Interviewer: The target is a DUF1491 family protein from Rhodobacterales: MNVRITTEFWISAYRKRLQLLEIPAFVVKKGDDTAGSILIKLNRLDGNAELFHRTLNENFDREWTLFSAASETEIDNTITQQLKFDADLWVLEVEDKNGRHLLDDKSLNA

The starting antibody Fv, numbered sequentially along each chain, is: VH: EVQLQQSGAELVKPGASVKLSCKASGYFFLFDAMHWVKQRPGRGLEWIGRIQLHNGKTKYNLKFKSKATLTVDKPSSTAYMQLSSLTSEDSAVYYCAREHSSDKRPFDYWGQGTTLTVSS VL: QAVVTQESALTTSPGETVTLTCRSSTGAITDKNIVNWVQEKPRHLFTGLIGGDNYRIPGVPARFSGSLIGNKAALTITGAQTEDEAIYFCALLTKKQIVFGGGTKLTVL

Backbone model:
Amino acid sequence: MNVRITTEFWISAYRKRLQLLEIPAFVVKKGDDTAGSILIKLNRLDGNAELFHRTLNENFDREWTLFSAASETEIDNTITQQLKFDADLWVLEVEDKNGRHLLDDKSLNA
Amino acid sequence: EVQLQQSGAELVKPGASVKLSCKASGYFFLFDAMHWVKQRPGRGLEWIGRIQLHNGKTKYNLKFKSKATLTVDKPSSTAYMQLSSLTSEDSAVYYCAREHSSDKRPFDYWGQGTTLTVSS
Amino acid sequence: QAVVTQESALTTSPGETVTLTCRSSTGAITDKNIVNWVQEKPRHLFTGLIGGDNYRIPGVPARFSGSLIGNKAALTITGAQTEDEAIYFCALLTKKQIVFGGGTKLTVL
């Protein structure tokens, strides 16, 4: 976990990286600017999607982890359920047929 | 309303094993992790371990690695801790505590505790 | 190995500001550490107050705040109330484990 950046700043930096590769990304739900949790939905544009969240690894460092890969409908239902219980949650949708979500870049673990 | 309902008090003999449960309700269980904590009178709180609920990945306090096994049953939204080779030192109150989907909210909600008494 | 130390007891009055501290035997607590604060009320009623990055957990009154003071983590209650009488634990996340402090009994008279 990295204390030096806010959630809003992270979101801005992530979207900028995607923009440079011309990968569309949309804020579906704005959460808490300082410390909100983030879900990244990767829409494969074929009826399937992947949902990513940040967790703590075995060294208590933050890393992006695939929560689920399923139909877009199932992923959307999961997101809707979480939003009922977490008003601080950010949700972003990234659209790429080739699955380029960029979250395997360790610099985005911060 | 988030609730963590723990199983009832246990009275067990030395050398036995026991499996404690923590049933979650009122939220989407699988985005979270669950921590387990031991409390003995006058000895404060000891962290036992953590399980990431959607994938079952665990991390243990080294002190408890051969004592505790953390598991999850996803359909029932229930986390479990099995304690093995019980001794009187294992007599304590055991809690589950929620870590909500990020490291910013470890221990935000706690169960009511399960009292374990190990007696011959 | 790490021992996390808190004041055993503190007494304050309604309306006063009180600060509880949390220090590590292995070194300074800095902004690279994760410290959490938890409240225990009678009958083993535990609730989280402050998470990582001094994040106030939703539902926690605004009078509770976390900070770093010198080499220590601190929990400040600005304008203490009688219902704040409780035991307060800090928890320090290390690479190997999570270490709880011994707890501070706060009395509000």

Designer: All structures and binding outcomes here are computed predictions, not measurements.

Interviewer: What comes of the first step, VH Arg50→Ser / VL Ile34→Val?

Designer: Predicted affinity is far lower. VH Arg50 hydrogen-bonds to the backbone of target Leu56, while VL Ile34 only grazes target Phe60. The variant cannot be placed reliably, but serine is probably too short for that bond.

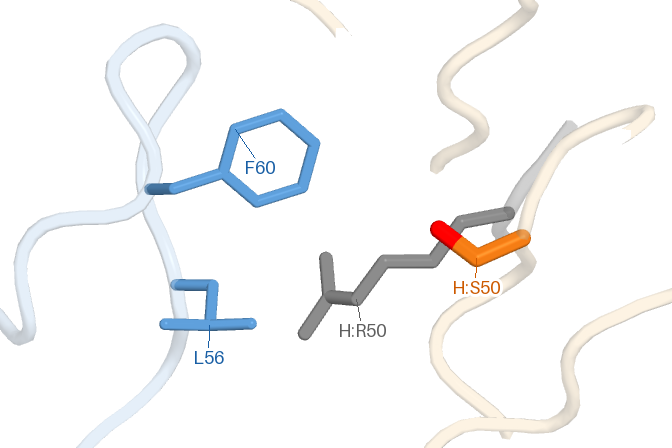
VH Arg50→Ser, with the old side chain gray, the new one orange, and target Leu56 and Phe60 blue. Throughout, dashed lines are the polar contacts of just the one model drawn; a bond that most other predictions lack is treated as absent in the text.

Interviewer: With the starting design still our template, what about VH Phe31→Gln / VL Tyr55→Pro?

Designer: A large predicted loss, with no trustworthy binding arrangement. VH Phe31 nestles among target Leu39, Leu51, His53, Phe67, Thr78 and Gln82, a partly hydrophobic pocket that glutamine may fill poorly. Proline also lacks the hydroxyl that lets VL Tyr55 bond to target Asp88.

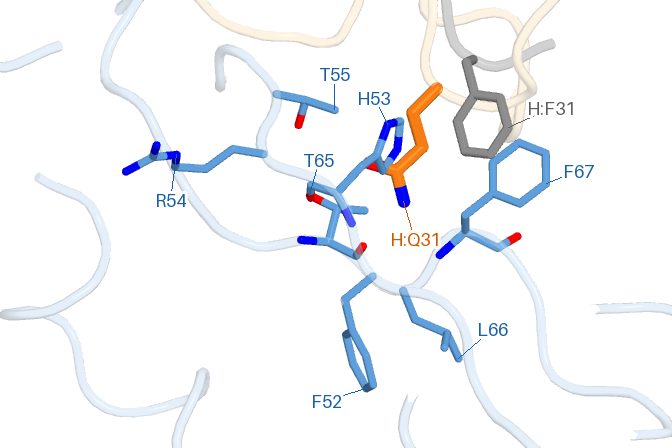
VH Phe31→Gln, overlaid on the template's pose near target His53 and Phe67.

Interviewer: And VH Asp103→Gly / VL Asp31→Ile / VL Asp53→Leu / VL Ile98→Asp?

Designer: It comes out far behind in the prediction, its position uncertain. VH Asp103 rests against target Leu56 and Arg62, and VL Ile98 against target Phe60. Removing one side chain and charging the other could both hurt.

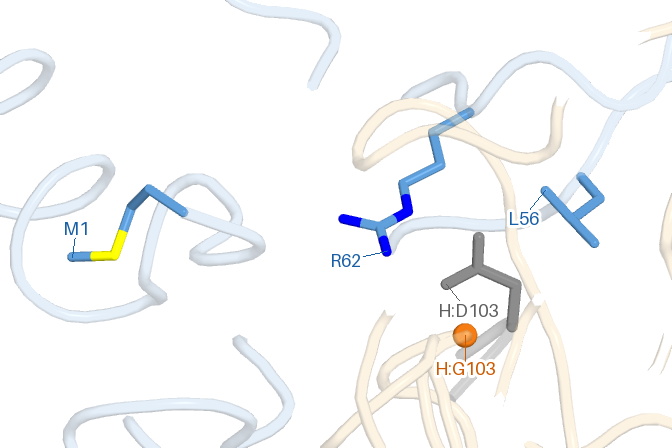
VH Asp103→Gly beside target Leu56 and Arg62.

Interviewer: How does VH Glu99→Gly / VH His100→Lys / VL Leu93→His fare?

Designer: The modelled interface deteriorates sharply, leaving no dependable contacts to read. In the template, VH His100 hydrogen-bonds to target Asp86 and VL Leu93 lies against target Phe60. The swaps may disturb both, and glycine may loosen CDR-H3.

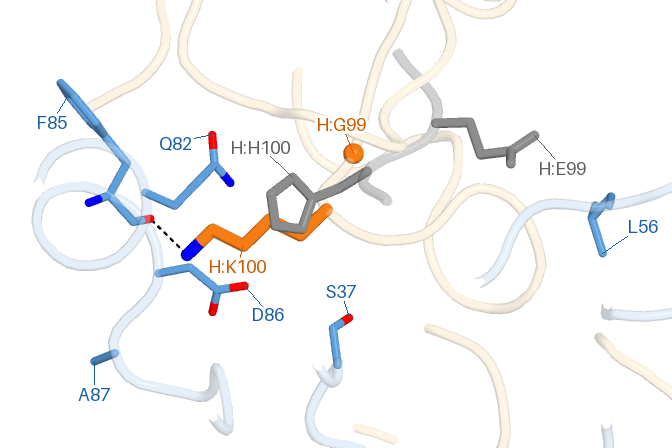
VH Glu99→Gly / VH His100→Lys near target Leu56 and Asp86.

Interviewer: What about VH Glu99→Thr / VL Ile34→Val / VL Pro58→Thr?

Designer: Predicted affinity is much lower, and no convincing complex emerges. The original residues only brush the target, so contacts don't explain this.

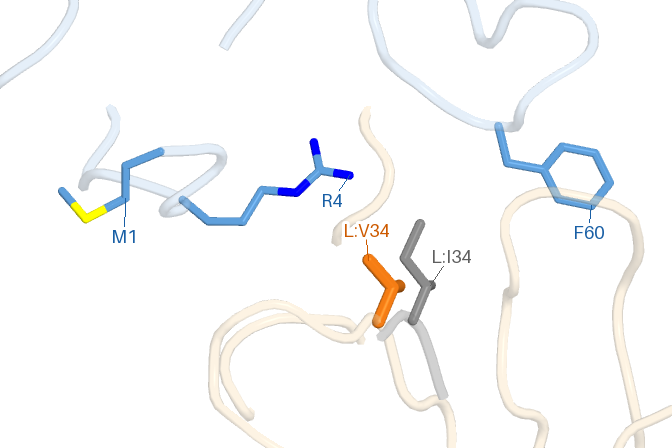
VL Ile34→Val near target Arg4 and Phe60.

Interviewer: And VL Asp53→Ile / VL Lys95→Asp?

Designer: A large predicted loss, without a reliable placement. VL Asp53 has no stable contact, and VL Lys95 skims target Glu58, Asn59 and Phe60. An acid near that glutamate might be repelled, though the evidence is thin.

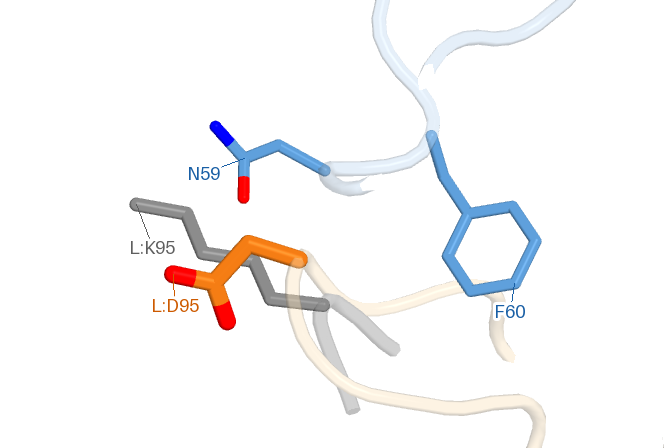
VL Lys95→Asp beside target Asn59 and Phe60.

Interviewer: What happens with VH Leu30→Val / VH Phe31→Tyr?

Designer: The pair comes out far behind in the prediction, with the binding geometry unresolved. Both original residues touch target Phe67. Valine has less reach, and tyrosine's hydroxyl may not suit the pocket, but neither swap is isolated.

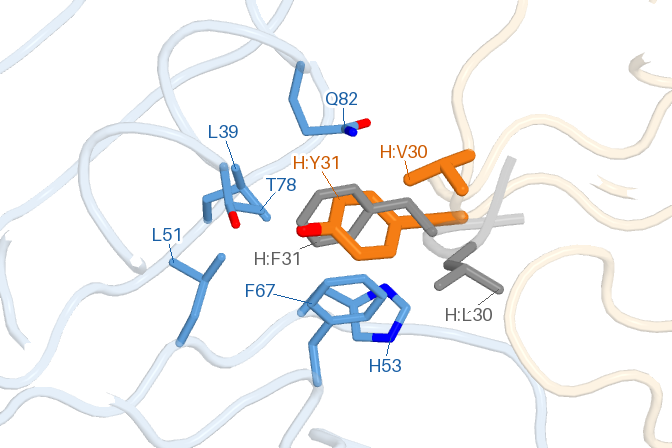
VH Leu30→Val / VH Phe31→Tyr among target Leu39, Leu51, His53 and Phe67.

Interviewer: And VH Asp103→Glu / VH Arg105→Pro / VL Leu93→Phe?

Designer: Predicted affinity is higher. Where VH Asp103 touches target Leu56 and Arg62, the longer glutamate meets target Gly36 and Ser37 and forms a salt bridge with target Arg54. VL Phe93 keeps the contact with target Phe60, now between aromatic rings. Together the changes apparently outweigh losing VH Arg105's salt bridges to target Asp86 and Asp88. All three swaps enter the template.

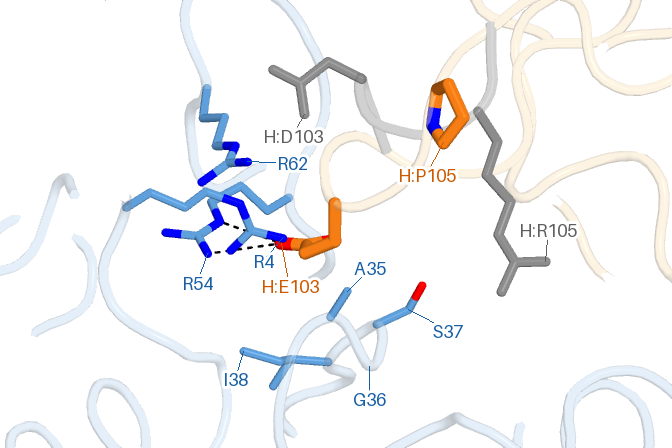
VH Asp103→Glu / VH Arg105→Pro near target Ser37, Arg54 and Arg62, with the old binder overlaid on the new pose.

Interviewer: What does VH Lys104→Arg / VL Asp31→Arg do?

Designer: The modelled interface improves, and both swaps are kept. VH Lys104 pairs with target Asp86 and Asp88, whereas arginine lies against target Arg4 and Ala35 and bonds to the backbone of target Thr34. VL residue 31 trades contact with target Asn2 for a bond from its backbone to target Arg4. These bonds may offset the two arginines now crowded together at VH 104 and target 4.

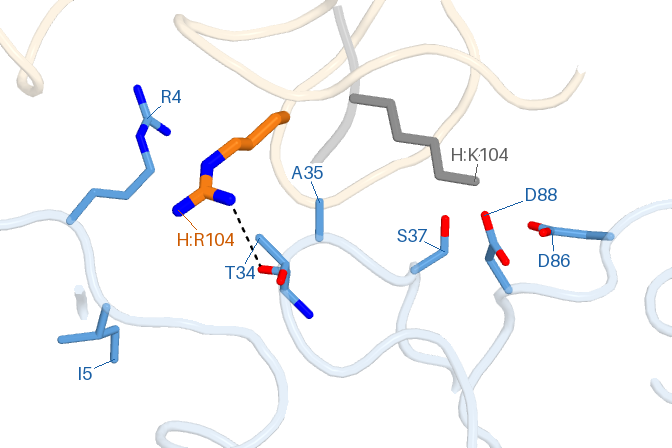
VH Lys104→Arg among target Arg4, Thr34, Ala35, Asp86 and Asp88.

Interviewer: How about VH Arg50→Ile / VH Gln52→Gly / VL Lys32→Arg / VL Ile98→Thr?

Designer: A large predicted loss, with no credible docking. The original residues contact target Leu56, Thr55, Asn2 and Phe60, respectively. Isoleucine cannot supply VH Arg50's side-chain hydrogen bond, which is one of several possible causes.

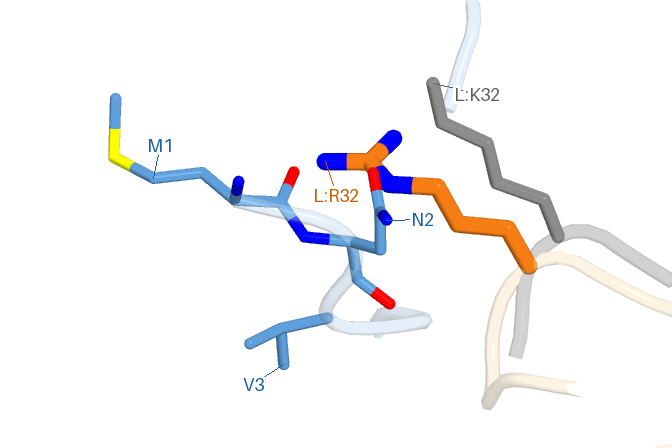
VL Lys32→Arg, overlaid on the template's pose near target Met1, Asn2 and Val3.

Interviewer: And VH Lys59→Met / VH Pro105→Leu / VL Tyr55→Ala?

Designer: Predicted affinity is lower. VH Met59 still touches target Glu58 and Phe60 but drops lysine's bond to that glutamate's backbone. VL Ala55 loses tyrosine's contacts with target Ala35 and Asp88, while VH Leu105 meets target Leu56 as proline does. The lost hydrogen bonds may contribute, and the template stands.

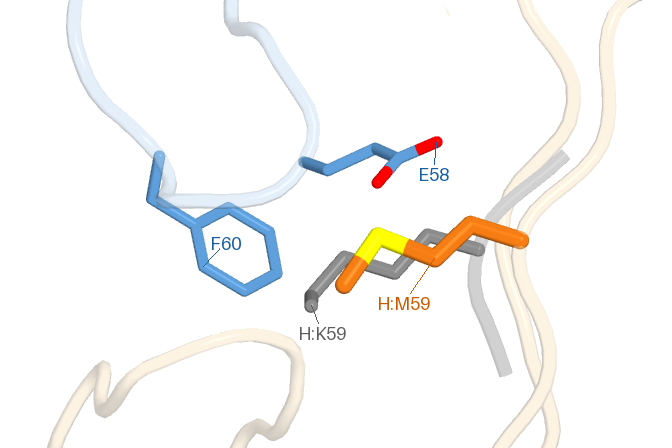
VH Lys59→Met beside target Glu58 and Phe60.

Interviewer: What comes of VH Ser101→Asn / VH Ser102→Ala / VH Pro106→Asn / VL Arg31→Asp?

Designer: A predicted gain, so this becomes the template. Both serines bond to target Ser37 through their backbones. VH Asn101 instead bonds to both target Ser37 and the backbone of target Ala35, while VH Ala102 fits against target Arg54 and Thr55, its backbone bonding to target Arg62. The restored VL Asp31 bonds to target Asn2's backbone, and VH Asn106, like proline, has no lasting contact. VH Glu103 also gains a salt bridge with target Arg4, suggesting that the whole loop sits better.

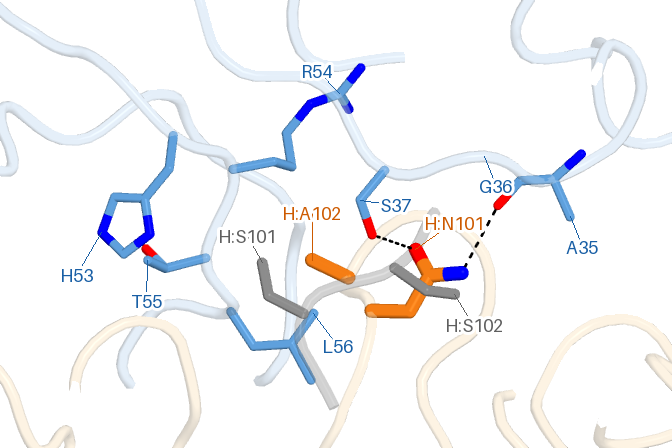
VH Ser101→Asn / VH Ser102→Ala beside target Ala35, Ser37, Arg54 and Thr55.

Interviewer: And VH Phe31→Trp / VH Arg50→Asp / VH Gln52→His / VH Glu103→Tyr?

Designer: This comes out far behind in the prediction and cannot be positioned with confidence. Tyrosine cannot replace VH Glu103's salt bridges to target Arg4 and Arg54. Tryptophan may overfill the pocket, and aspartate cannot donate VH Arg50's hydrogen bond.

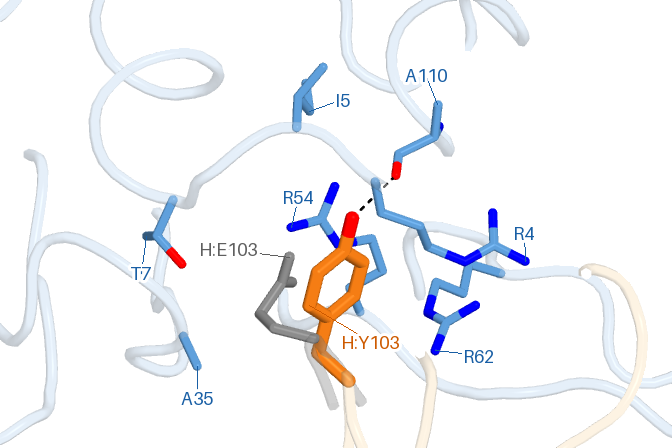
VH Glu103→Tyr near target Arg4, Arg54 and Arg62.

Interviewer: What about VH Gly26→Ser / VH Asn101→Ser / VH Glu103→Pro / VL Tyr55→Glu?

Designer: The modelled interface deteriorates greatly. VH Pro103 keeps a backbone bond to target Arg62 but neither salt bridge. VH Ser101 and VL Glu55 lose their predecessors' contacts with target Ala35. VH Phe28 also leaves target Phe67 and Thr78, so the disruption seems to spread.

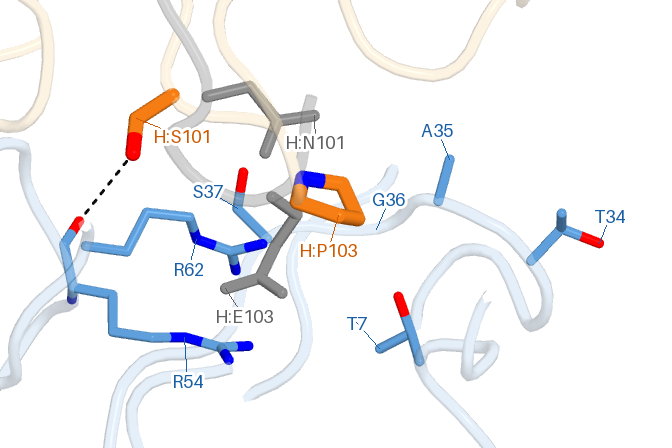
VH Asn101→Ser / VH Glu103→Pro near target Ala35, Ser37, Arg54 and Arg62.

Interviewer: How does VH Tyr27→Leu / VH His54→Asn / VH Glu103→Val / VH Arg104→Asp fare?

Designer: Predicted affinity is far lower. VH Asp104 turns the like-charge encounter with target Arg4 into a salt bridge, but loses arginine's bonds to the backbones of target Ile5 and Thr34. Also gone are VH Glu103's salt bridges, VH His54's bond to target His53, and VH Tyr27's contact with target Phe85. One new charge pair apparently cannot repay all that.

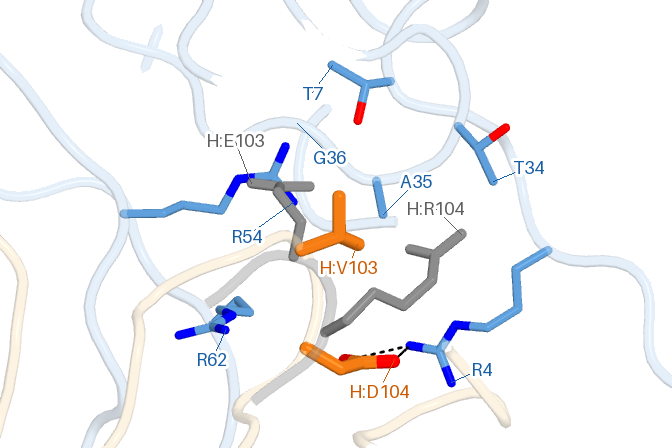
VH Glu103→Val / VH Arg104→Asp near target Arg4, Thr34 and Arg54.

Interviewer: And VH Tyr27→Arg / VH Phe28→Gln / VH Phe31→Ser / VH Asn101→Asp?

Designer: A large predicted loss. VH Ser31 merely skirts the pocket, and VH Gln28 touches target Phe85 instead of target Phe67, Thr78, Gln81 and Gln82. Removing three aromatic rings likely leaves this surface poorly covered. VH Asp101 still bonds to target Ser37 but brings a negative charge near target Asp86.

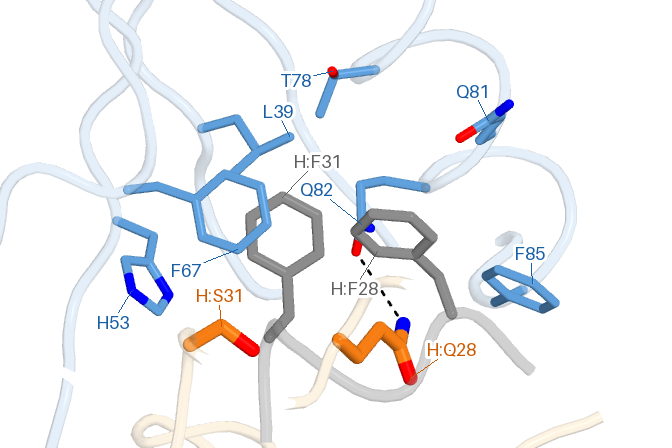
VH Phe28→Gln / VH Phe31→Ser near target His53, Phe67, Thr78 and Phe85.

Interviewer: What happens with VH Phe28→Leu / VH Phe31→Ser / VH Gln52→Tyr / VH Asn101→Val?

Designer: It comes out far behind in the prediction. VH Ser31 bonds to target His53 and VH Tyr52 to target Leu56's backbone, but the broad packing of both phenylalanines disappears. VH Val101 also loses asparagine's hydrogen bonds. The new polar contacts seem insufficient compensation.

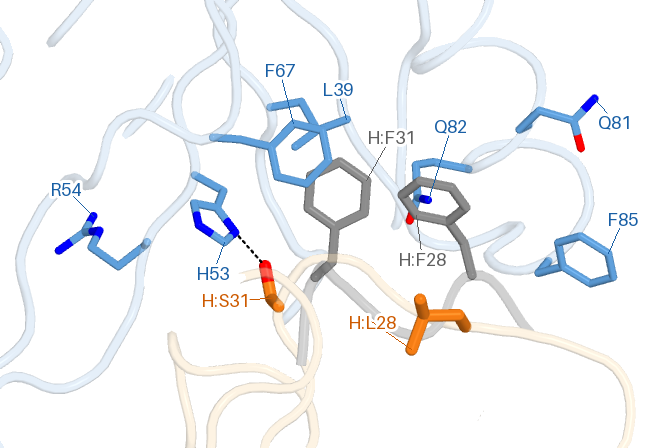
VH Phe28→Leu / VH Phe31→Ser near target His53, Phe67 and Gln82.

Interviewer: And VH Glu99→Val / VH Ala102→Leu?

Designer: Predicted affinity is much lower. VH Val99 loses glutamate's contact with target Leu56. VH Leu102 still meets target Arg54 and Thr55, but without the backbone bond to target Arg62. Its bulk may shift the binder, since CDR-H1 and CDR-H2 lose contacts too.

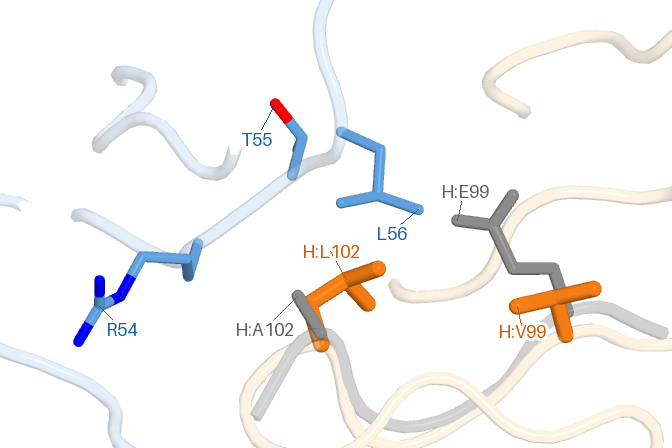
VH Glu99→Val / VH Ala102→Leu beside target Arg54, Thr55 and Leu56.

Interviewer: Which design is best overall?

Designer: The template from the twelfth step, which comes out far ahead of the start in the prediction and has a confidently modelled interface. It carries VH Ser101→Asn / VH Ser102→Ala / VH Asp103→Glu / VH Lys104→Arg / VH Arg105→Pro / VH Pro106→Asn / VL Leu93→Phe.

Its sequence is: VH: EVQLQQSGAELVKPGASVKLSCKASGYFFLFDAMHWVKQRPGRGLEWIGRIQLHNGKTKYNLKFKSKATLTVDKPSSTAYMQLSSLTSEDSAVYYCAREHNAERPNFDYWGQGTTLTVSS VL: QAVVTQESALTTSPGETVTLTCRSSTGAITDKNIVNWVQEKPRHLFTGLIGGDNYRIPGVPARFSGSLIGNKAALTITGAQTEDEAIYFCALFTKKQIVFGGGTKLTVL

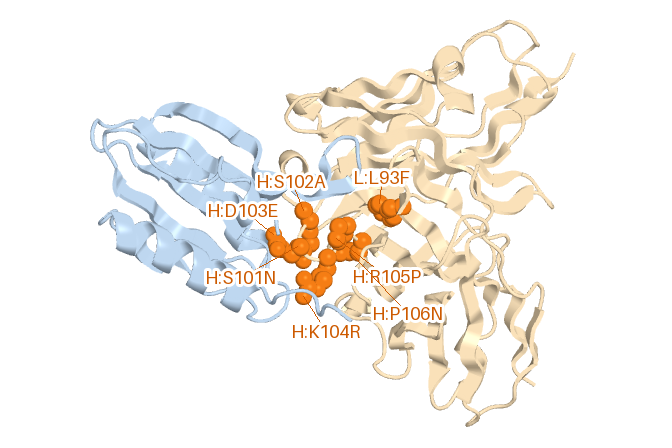
The final complex, with the target pale blue, the binder pale orange, and side chains that differ from the start as orange spheres.

Interviewer: So what does this target want from a binder?

Designer: The swaps all come in groups, so individual roles are inferred. The predictions favor phenylalanines at VH 28 and 31, covering the patch around target Phe67, and hydrophobic VH Trp47, VL Phe93 and VL Ile98 around target Phe60. They favor keeping the hydrogen-bonding side chains of VH Arg50, His54 and Lys59, along with aromatic VL Tyr55.

In CDR-H3, they favor polar VH Asn101 at target Ser37, small VH Ala102 against the target strand, acidic VH Glu103 reaching target Arg4 and Arg54, and VH Arg104 bonding to the target backbone.

They argue against replacing VH Phe31, even with another aromatic, removing the acids at VH 99 or 103, adding bulk at VH 102, or trading broad packing for an isolated polar contact.